The target was a YrbL family protein from Castellaniella sp., possibly a single domain of it. Its binding site was a largely helical surface of leucines and alanines, bordered by acidic residues and a short loop.

Target sequence: MLKLRELIGTGNDRMCWRHPENPAWCVKVPKATQERPQNEIDAHYARHLARRNVRGPHMPRVHDWVQTDHGPGLAFDLVQEPDGSPSPALLDAVLGGRVTPAEARELIDEAFGWLIDQRVLLVDFGIDNLLIQTRPDGRRFLVFVDGLGARKFSARYWFHRRFWLKAVWKAREFRLKTLALLDEALALRAPKG

Starting design, an 81-residue minibinder: MSKLIVKVIKKDPPKVRKILEILRDANKKAKSPEEKSKAYYASYKTLEYILENYSKNFTKTQLELLRAVYRYFKNLYEESQ

Predicted starting complex, target first:
């Protein structure tokens, strides 16, 4: 049984902890107020994507179910910086000056382009779930850490092109929303006098 | 600052861009390190108040942006100490 000690973050449905035995992983544990079985949805969708050989740097890998002193959880890659610290949200990095607006726009286009090219469904998107990871070689990638897959458990992913079309439409919608949010945030940093 | 921002929130729909412009302008007036630290504190405390008392006036997306700006000013204040 894993003993969870380092809280990485809290979402609406789950708490995210650093894995105590593998610091490159995190463990997501349902909150008592959870409305959806999000770990089960993520595990199911990850199996679907794996069978399609979907690969890329824009989503964390899903690992095993684990038992913890906070209840059952699901292990994922921890999206982290070379020094082991958790990667920041894109919007925080842009506001903090770690990423230029021009670079942010390029990274957004690349990440949402990947969702379209690979037909990865992103249905429950929030901008705080779009992290920016810097790899040891200095390359940067946006990573979708939540909201992948349908809201309901569905075997239809495997056989239904309608989910592939929905993946394209949602990625286009959320790309536009992300770009609009970026532009709005830049009002805070408009040119000085 | 907070009174002006509350007026913007009470308009329907609330204008997050206008709120950010007010915060930007207030911070531009600060020149010394002490004035900047004070402006950072006022900014994040104003956002804290908005998030605690007016969250229902905003969409989920707007709240995400406001929380990011809150974290930005709070970090600046902490670094200025």
């Amino acid at each position: 049984m894993l003993k969870l000690r380092e809280l990485i973050g809290t979402g609406n449905d789950r708490m995210c902890w650093r894995h105590p035995e593998n610091p490159a992983w995190c463990v997501k544990v349902p909150k008592a107020t959870q409305e959806r079985p999000q770990n089960e949805i993520d595990a199911h969708y990850a199996r679907h994507l794996a069978r399609r050989n979907v690969r890329g740097p824009h989503m964390p890998r899903v690992h095993d179910w684990v038992q913890t002193d906070h209840g059952p959880g699901l292990a994922f890659d921890l999206v982290q910086e070379p020094d082991g610290s958790p990667s920041p949200a894109l919007l925080d990095a842009v506001l903090g000056g770690r990423v230029t607006p021009a670079e942010a726009r390029e990274l957004i286009d690349e990440a949402f382009g990947w969702l379209i090219d690979q037909r990865v469904l992103l249905v429950d998107f929030g901008i705080d779930n779009l992290l920016i990871q810097t790899r040891p070689d200095g390359r940067r990638f946006l990573v979708f850490v939540d909201g992948l897959g349908a809201r309901k458990f569905s075997a239809r992913y495997w056989f239904h092109r309608r989910f592939w079309l929905k993946a394209v439409w949602k990625a286009r919608e959320f790309r536009l929303k992300t770009l609009a949010l970026l532009d709005e945030a830049l009002a805070l940093r408009a040119p000085k006098g | 600052m907070s009174k002006l921002i509350v007026k913007v929130i009470k308009k329907d729909p609330p204008k997050v861009r206008k709120i950010l412009e007010i915060l930007r302008d207030a911070n531009k007036k600060a020149k010394s390190p002490e004035e900047k630290s004070k402006a950072y504190y006022a900014s994040y405390k104003t956002l804290e108040y908005i998030l605690e008392n007016y969250s229902k006036n905003f969409t989920k997306t707007q709240l995400e942006l406001l929380r990011a700006v809150y974290r930005y000013f709070k970090n600046l204040y902490e670094e200025s100490q």

Structures and changes in binding were all computed, and none was checked by experiment.

The binder met the site mainly through helix 4, assisted by helix 2. Each trial mutated the working design, the best so far, and was compared with it. Mutations always refer to the binder.

## Trial 1: R24H/A68T/R71I

R24H/A68T/R71I was predicted to bind far more weakly than the starting design. Binder R24 had rested on target L188 and A68 on target L91, while R71 had formed salt bridges with target D92 and D128. Isoleucine cannot pair with a carboxylate, but the variant had no reliable pose in which to trace the damage.

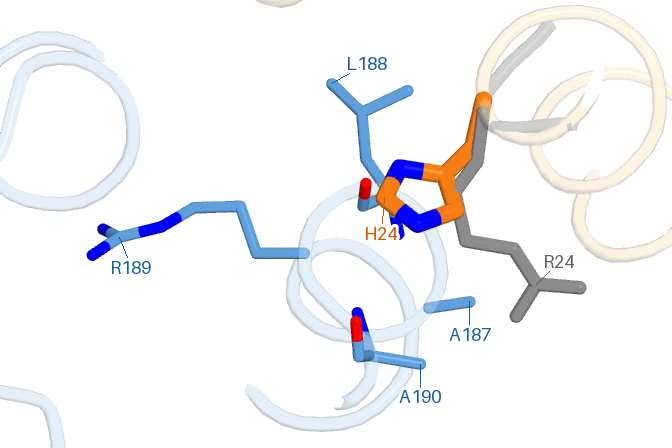
R24H overlaid on the earlier pose near target A187 to A190, with the old side chain gray, the new one orange and target residues blue. The close-ups each come from a single predicted structure, whose polar contacts are dashed; the text goes by what most predictions agree on, which may be fewer bonds.

## Trial 2: L23I/E64D/R71H

The L23I/E64D/R71H variant was expected to bind much less tightly, and could not be placed with confidence. Binder L23 had only grazed target L188, whereas E64 had lain against target G126 and I127, hydrogen-bonding to the I127 backbone. Aspartate has less reach, and mostly neutral histidine replaces arginine's charge poorly.

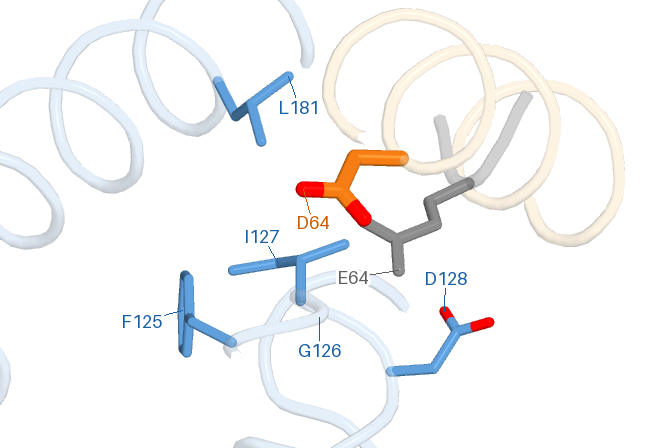
E64D beside target F125 to D128 and L181.

## Trial 3: K60M/E64D/R71S

For K60M/E64D/R71S, the computed verdict was a large loss, with no dependable pose. Binder K60 had paired with target D124. Removing its charge along with that of R71 plausibly left the site's aspartates without partners.

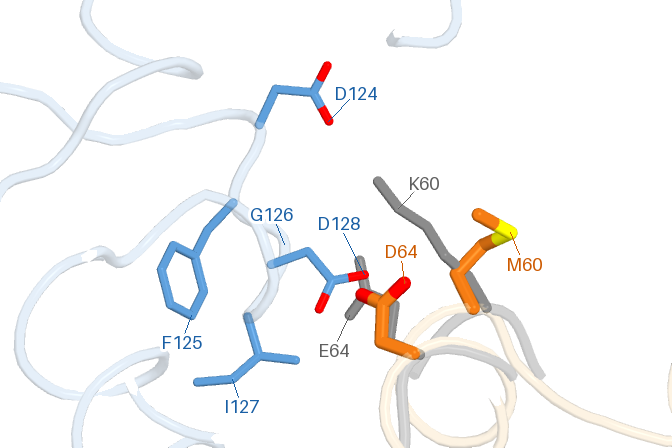
E64D and K60M overlaid on the earlier pose beside target D124 to D128.

## Trial 4: E64D/A68M/R71Q

With E64D/A68M/R71Q, predicted binding worsened sharply and the placement was again uncertain. Glutamine kept polarity at binder position 71 but no charge for target D92 and D128, while methionine added bulk where alanine had met target L91. Either, or the shortened acid at 64, could have contributed.

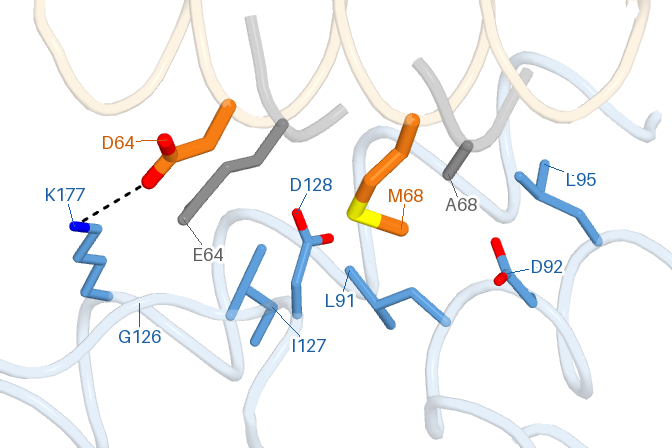
A68M and E64D near target L91, D92, I127 and D128.

## Trial 5: L65A/A68F

L65A/A68F was expected to hold the target far less tightly, and no convincing complex emerged. Binder L65 had covered target L181, E184 and A185. Alanine probably left a hollow there, which a ring one helical turn away, facing target L91, apparently could not make good.

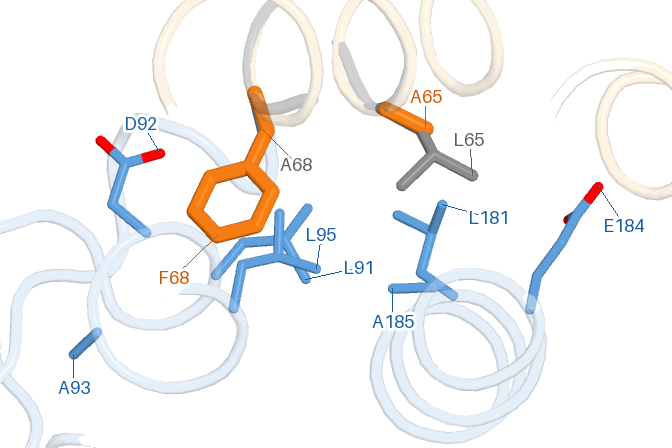
A68F and L65A overlaid on the earlier pose near target L91, L95, L181 and A185.

## Trial 6: L20Y/R24L

The prediction for L20Y/R24L was a large loss. Binder L20 had skimmed target E184, A185, A187 and L188; tyrosine settled against L188, while L24 lost the arginine's contact with that residue. The binder shifted, perhaps to accommodate the ring. Its R17 traded a hydrogen bond with target E184 for one with the A187 backbone, and its R67 paired with target D128, evidently without compensating.

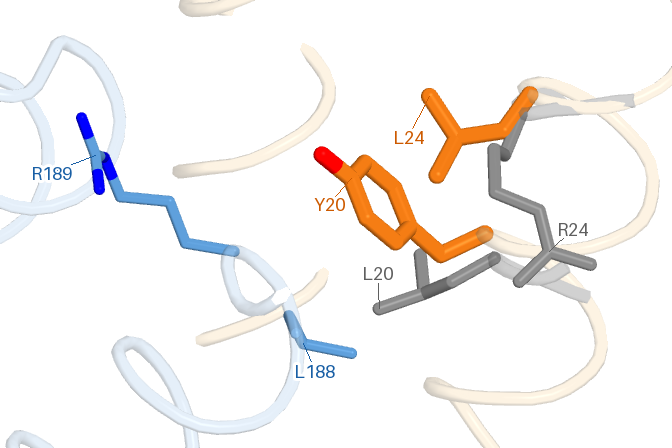
L20Y and R24L near target L188 and R189, with the old binder overlaid on the new pose.

## Trial 7: L23Q/L65E/A68G

Modelled binding fell steeply with L23Q/L65E/A68G, which had no trustworthy pose. Glutamate put a charge where leucine had met target L181 and A185, beside the acidic E184. Glycine removed the methyl group touching target L91 and tends to loosen helices. Binder position 23 had contributed little direct contact.

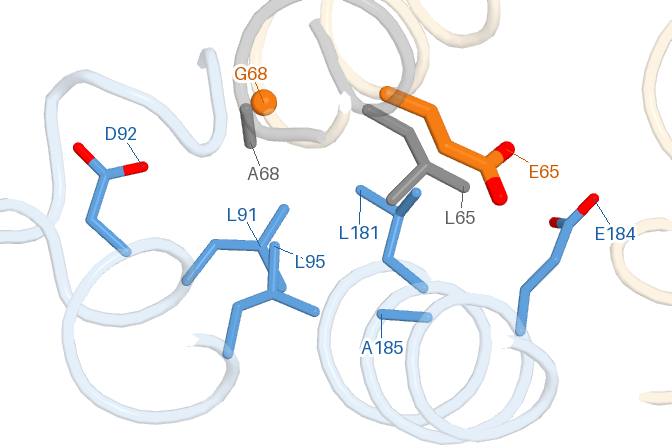
L65E and A68G overlaid on the earlier pose near target L91, L181, E184 and A185.

## Trial 8: T61N/E64Q

The T61N/E64Q variant was predicted to bind more tightly and became the working design. Binder T61 had simply touched target L181; asparagine also reached F125 and hydrogen-bonded to the I127 backbone. Q64 kept glutamate's bond to that backbone and added one to the backbone of D128, whose charge it no longer opposed. Binder K60 gained a bond to the target's F125 backbone and L65 moved from L181 to L91, although R71 let go of D128 and R17 lost its bond to E184.

Neutral amides seemed well suited to exposed backbone beside an acid, but neither mutation was tested alone.

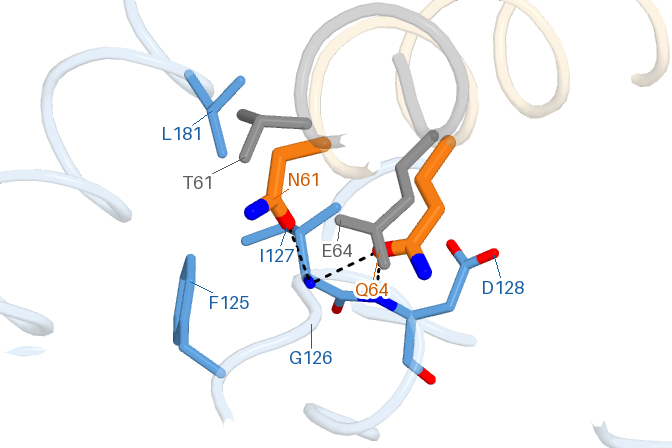
E64Q and T61N against target F125 to D128 and L181.

## Trial 9: K60Y/N61I

The computed verdict on K60Y/N61I was a loss. Tyrosine merely brushed target F125 and G126, giving up lysine's salt bridge to D124 and bond to the F125 backbone. Isoleucine retained target L181 but lost F125 and the bond to I127. These polar links apparently outweighed the pairing that binder R71 regained with target D128.

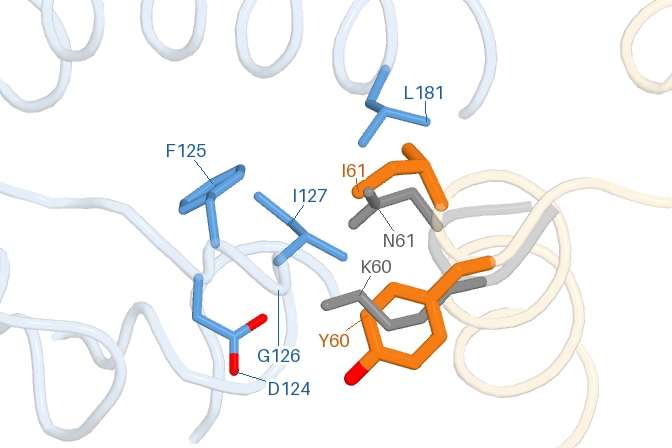
N61I and K60Y near target D124 to I127 and L181.

## Trial 10: R24K/Q64E/V69L

With R24K/Q64E/V69L, predicted binding worsened greatly. Lysine scarcely reached target L188, where arginine had rested. Glutamate again set a negative charge beside target D128 and lost the bond to its backbone, and binder N61 lost its bond to target I127. L69 added target L95 to valine's contact with L188, but any benefit seemed outweighed.

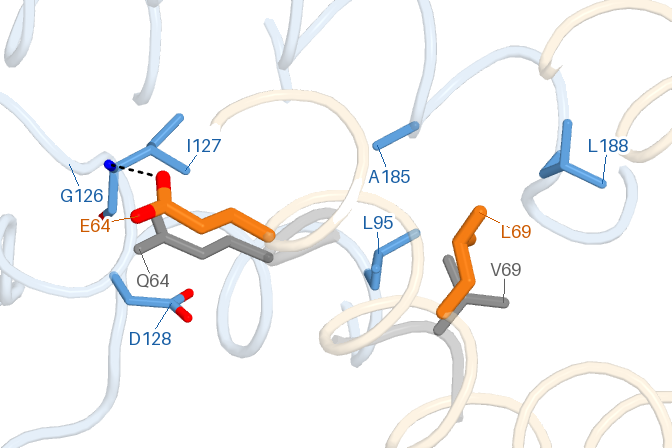
Q64E and V69L near target L95, I127, D128 and L188.

## Trial 11: N61V/A68L/R71K

N61V/A68L/R71K was expected to bind far less tightly and found no well-defined position. Valine's side chain could not hydrogen-bond to target I127, leucine may have crowded target L91, and lysine offered target D92 the same charge with less reach. Their effects could not be separated.

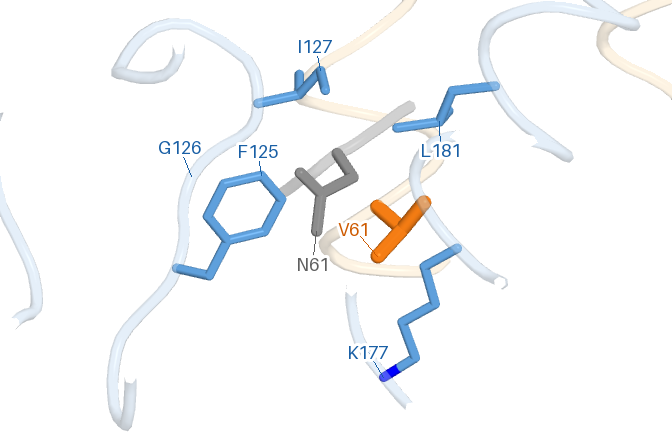
N61V near target F125 to I127, K177 and L181.

## Trial 12: K60Q/Q64L

K60Q/Q64L registered as a predicted loss. Q60 made no lasting contact, forfeiting the links to target D124 and F125. L64 lay against target G126, I127 and D128 but lacked glutamine's backbone bonds, suggesting that filling this space was not enough.

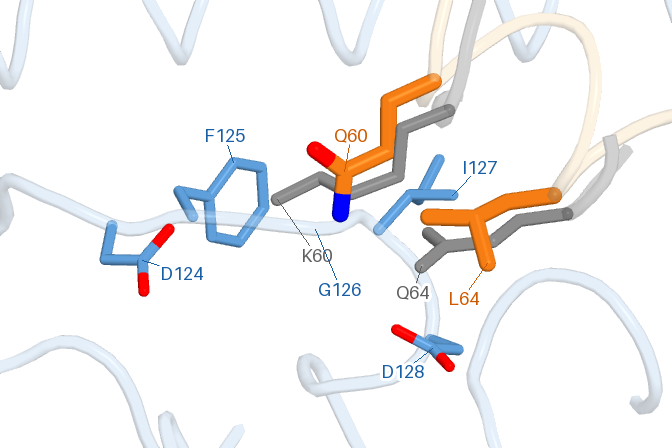
Q64L and K60Q beside target D124 to D128.

## Trial 13: L23W/V69T

Computed binding dropped sharply with L23W/V69T. Tryptophan leaned on target L188, which leucine had only grazed, and T69 kept valine's contact with it while adding a hydroxyl to nonpolar surroundings. The binder shifted, bringing its L4 and I5 to the target and taking its L20 and R24 off L188. The bulky ring may have displaced helix 2.

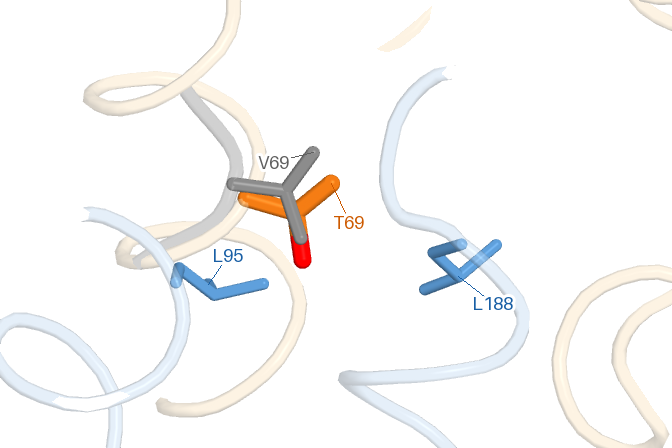
V69T beside target L95 and L188.

## Trial 14: S2L/P14D/I19T

The S2L/P14D/I19T variant was predicted to bind more tightly and was carried forward. None of these positions had held steady contact with the target, and afterwards only D14 came close, to the like-charged E184. Those contacts did not explain the gain. Helix 2 may have seated better, since binder V16 now met target E184 and L20 met A185; binder L65 also regained target L181.

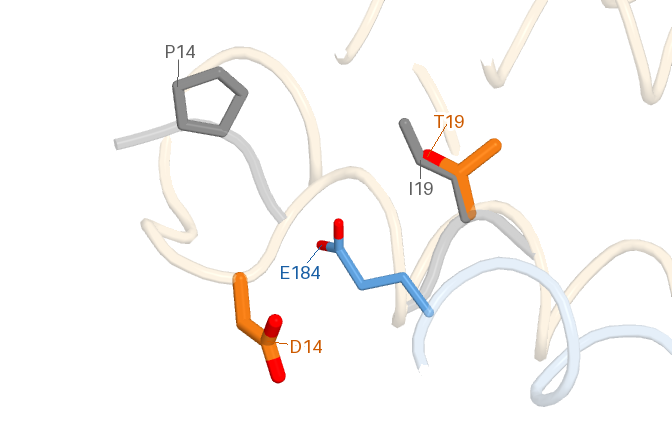
P14D and I19T with target E184, the old binder overlaid on the new pose.

## Trial 15: R24W/N61L

For R24W/N61L, the modelled result was a large loss. Binder R24 had by now lain along target L188 and A190 and hydrogen-bonded to the A187 backbone; tryptophan kept only the packing. L61 spread over target F125, G126, K177 and L181 but lost the bond to I127, and binder K60 lost its bond to F125. Nonpolar contact seemed a poor substitute for these bonds.

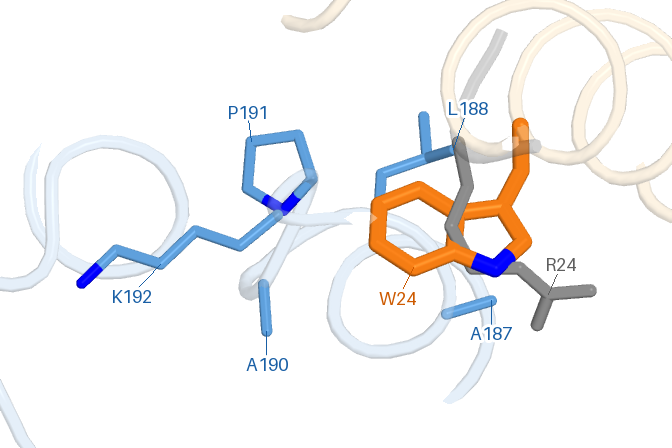
R24W near target A187, L188 and A190 to K192.

## Trial 16: R24W/F73M

With R24W/F73M, predicted binding worsened greatly. W24 touched target P191 instead of A187, L188 and A190, and methionine failed to keep phenylalanine's hold on L188. Binder V16 and L20 also lost target E184 and A185, respectively, suggesting that helix 2 had loosened.

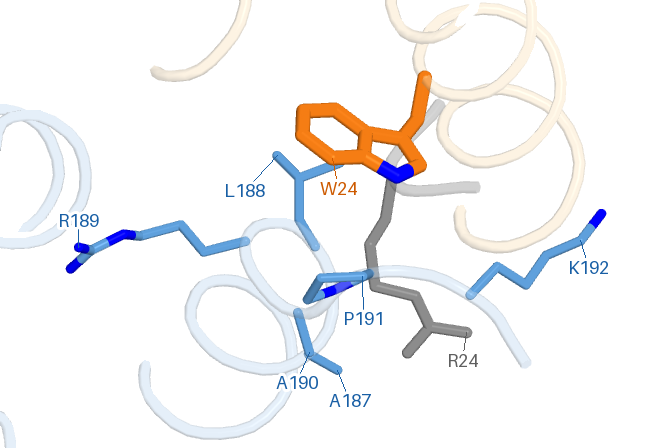
R24W beside target A187 to K192.

## What the target favored

The best design overall came from trial 14 and carried S2L/P14D/I19T/T61N/E64Q. Its interface was confidently modelled, and it was predicted to bind better than the start.

Final design: MLKLIVKVIKKDPDKVRKTLEILRDANKKAKSPEEKSKAYYASYKTLEYILENYSKNFTKNQLQLLRAVYRYFKNLYEESQ

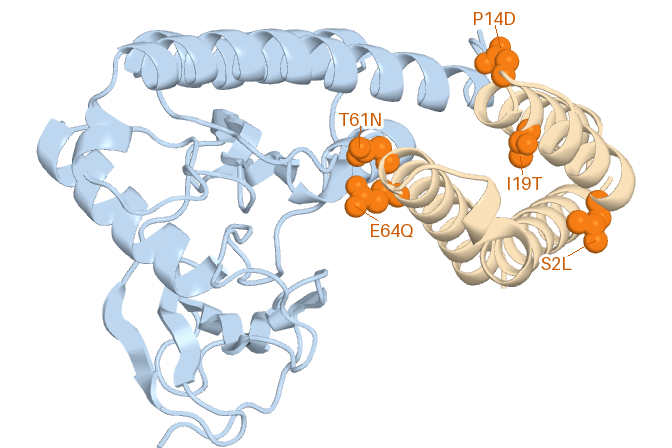
The final complex, with the target pale blue, the binder pale orange and side chains changed from the start as orange spheres.

The predictions favored a nonpolar center with polar anchors. Binder L20, V69, Y72 and F73 gathered around target L188, with Y72 also covering L95, while L65 spanned target L91, L181 and A185. Along the target's F125 to D128 backbone, they favored hydrogen-bonding side chains: lysine at binder position 60, asparagine at 61 and glutamine at 64. Arginine was preferred at 71, opposite target D92, and at 24, beside the target's A187 backbone. Position 68 fared best as alanine.

The predictions argued against an acid at binder position 64, nonpolar replacements for the polar anchors, a small or charged residue at 65, and large rings at 20, 23 or 24. Because every trial combined mutations, these preferences remained inferences about individual positions.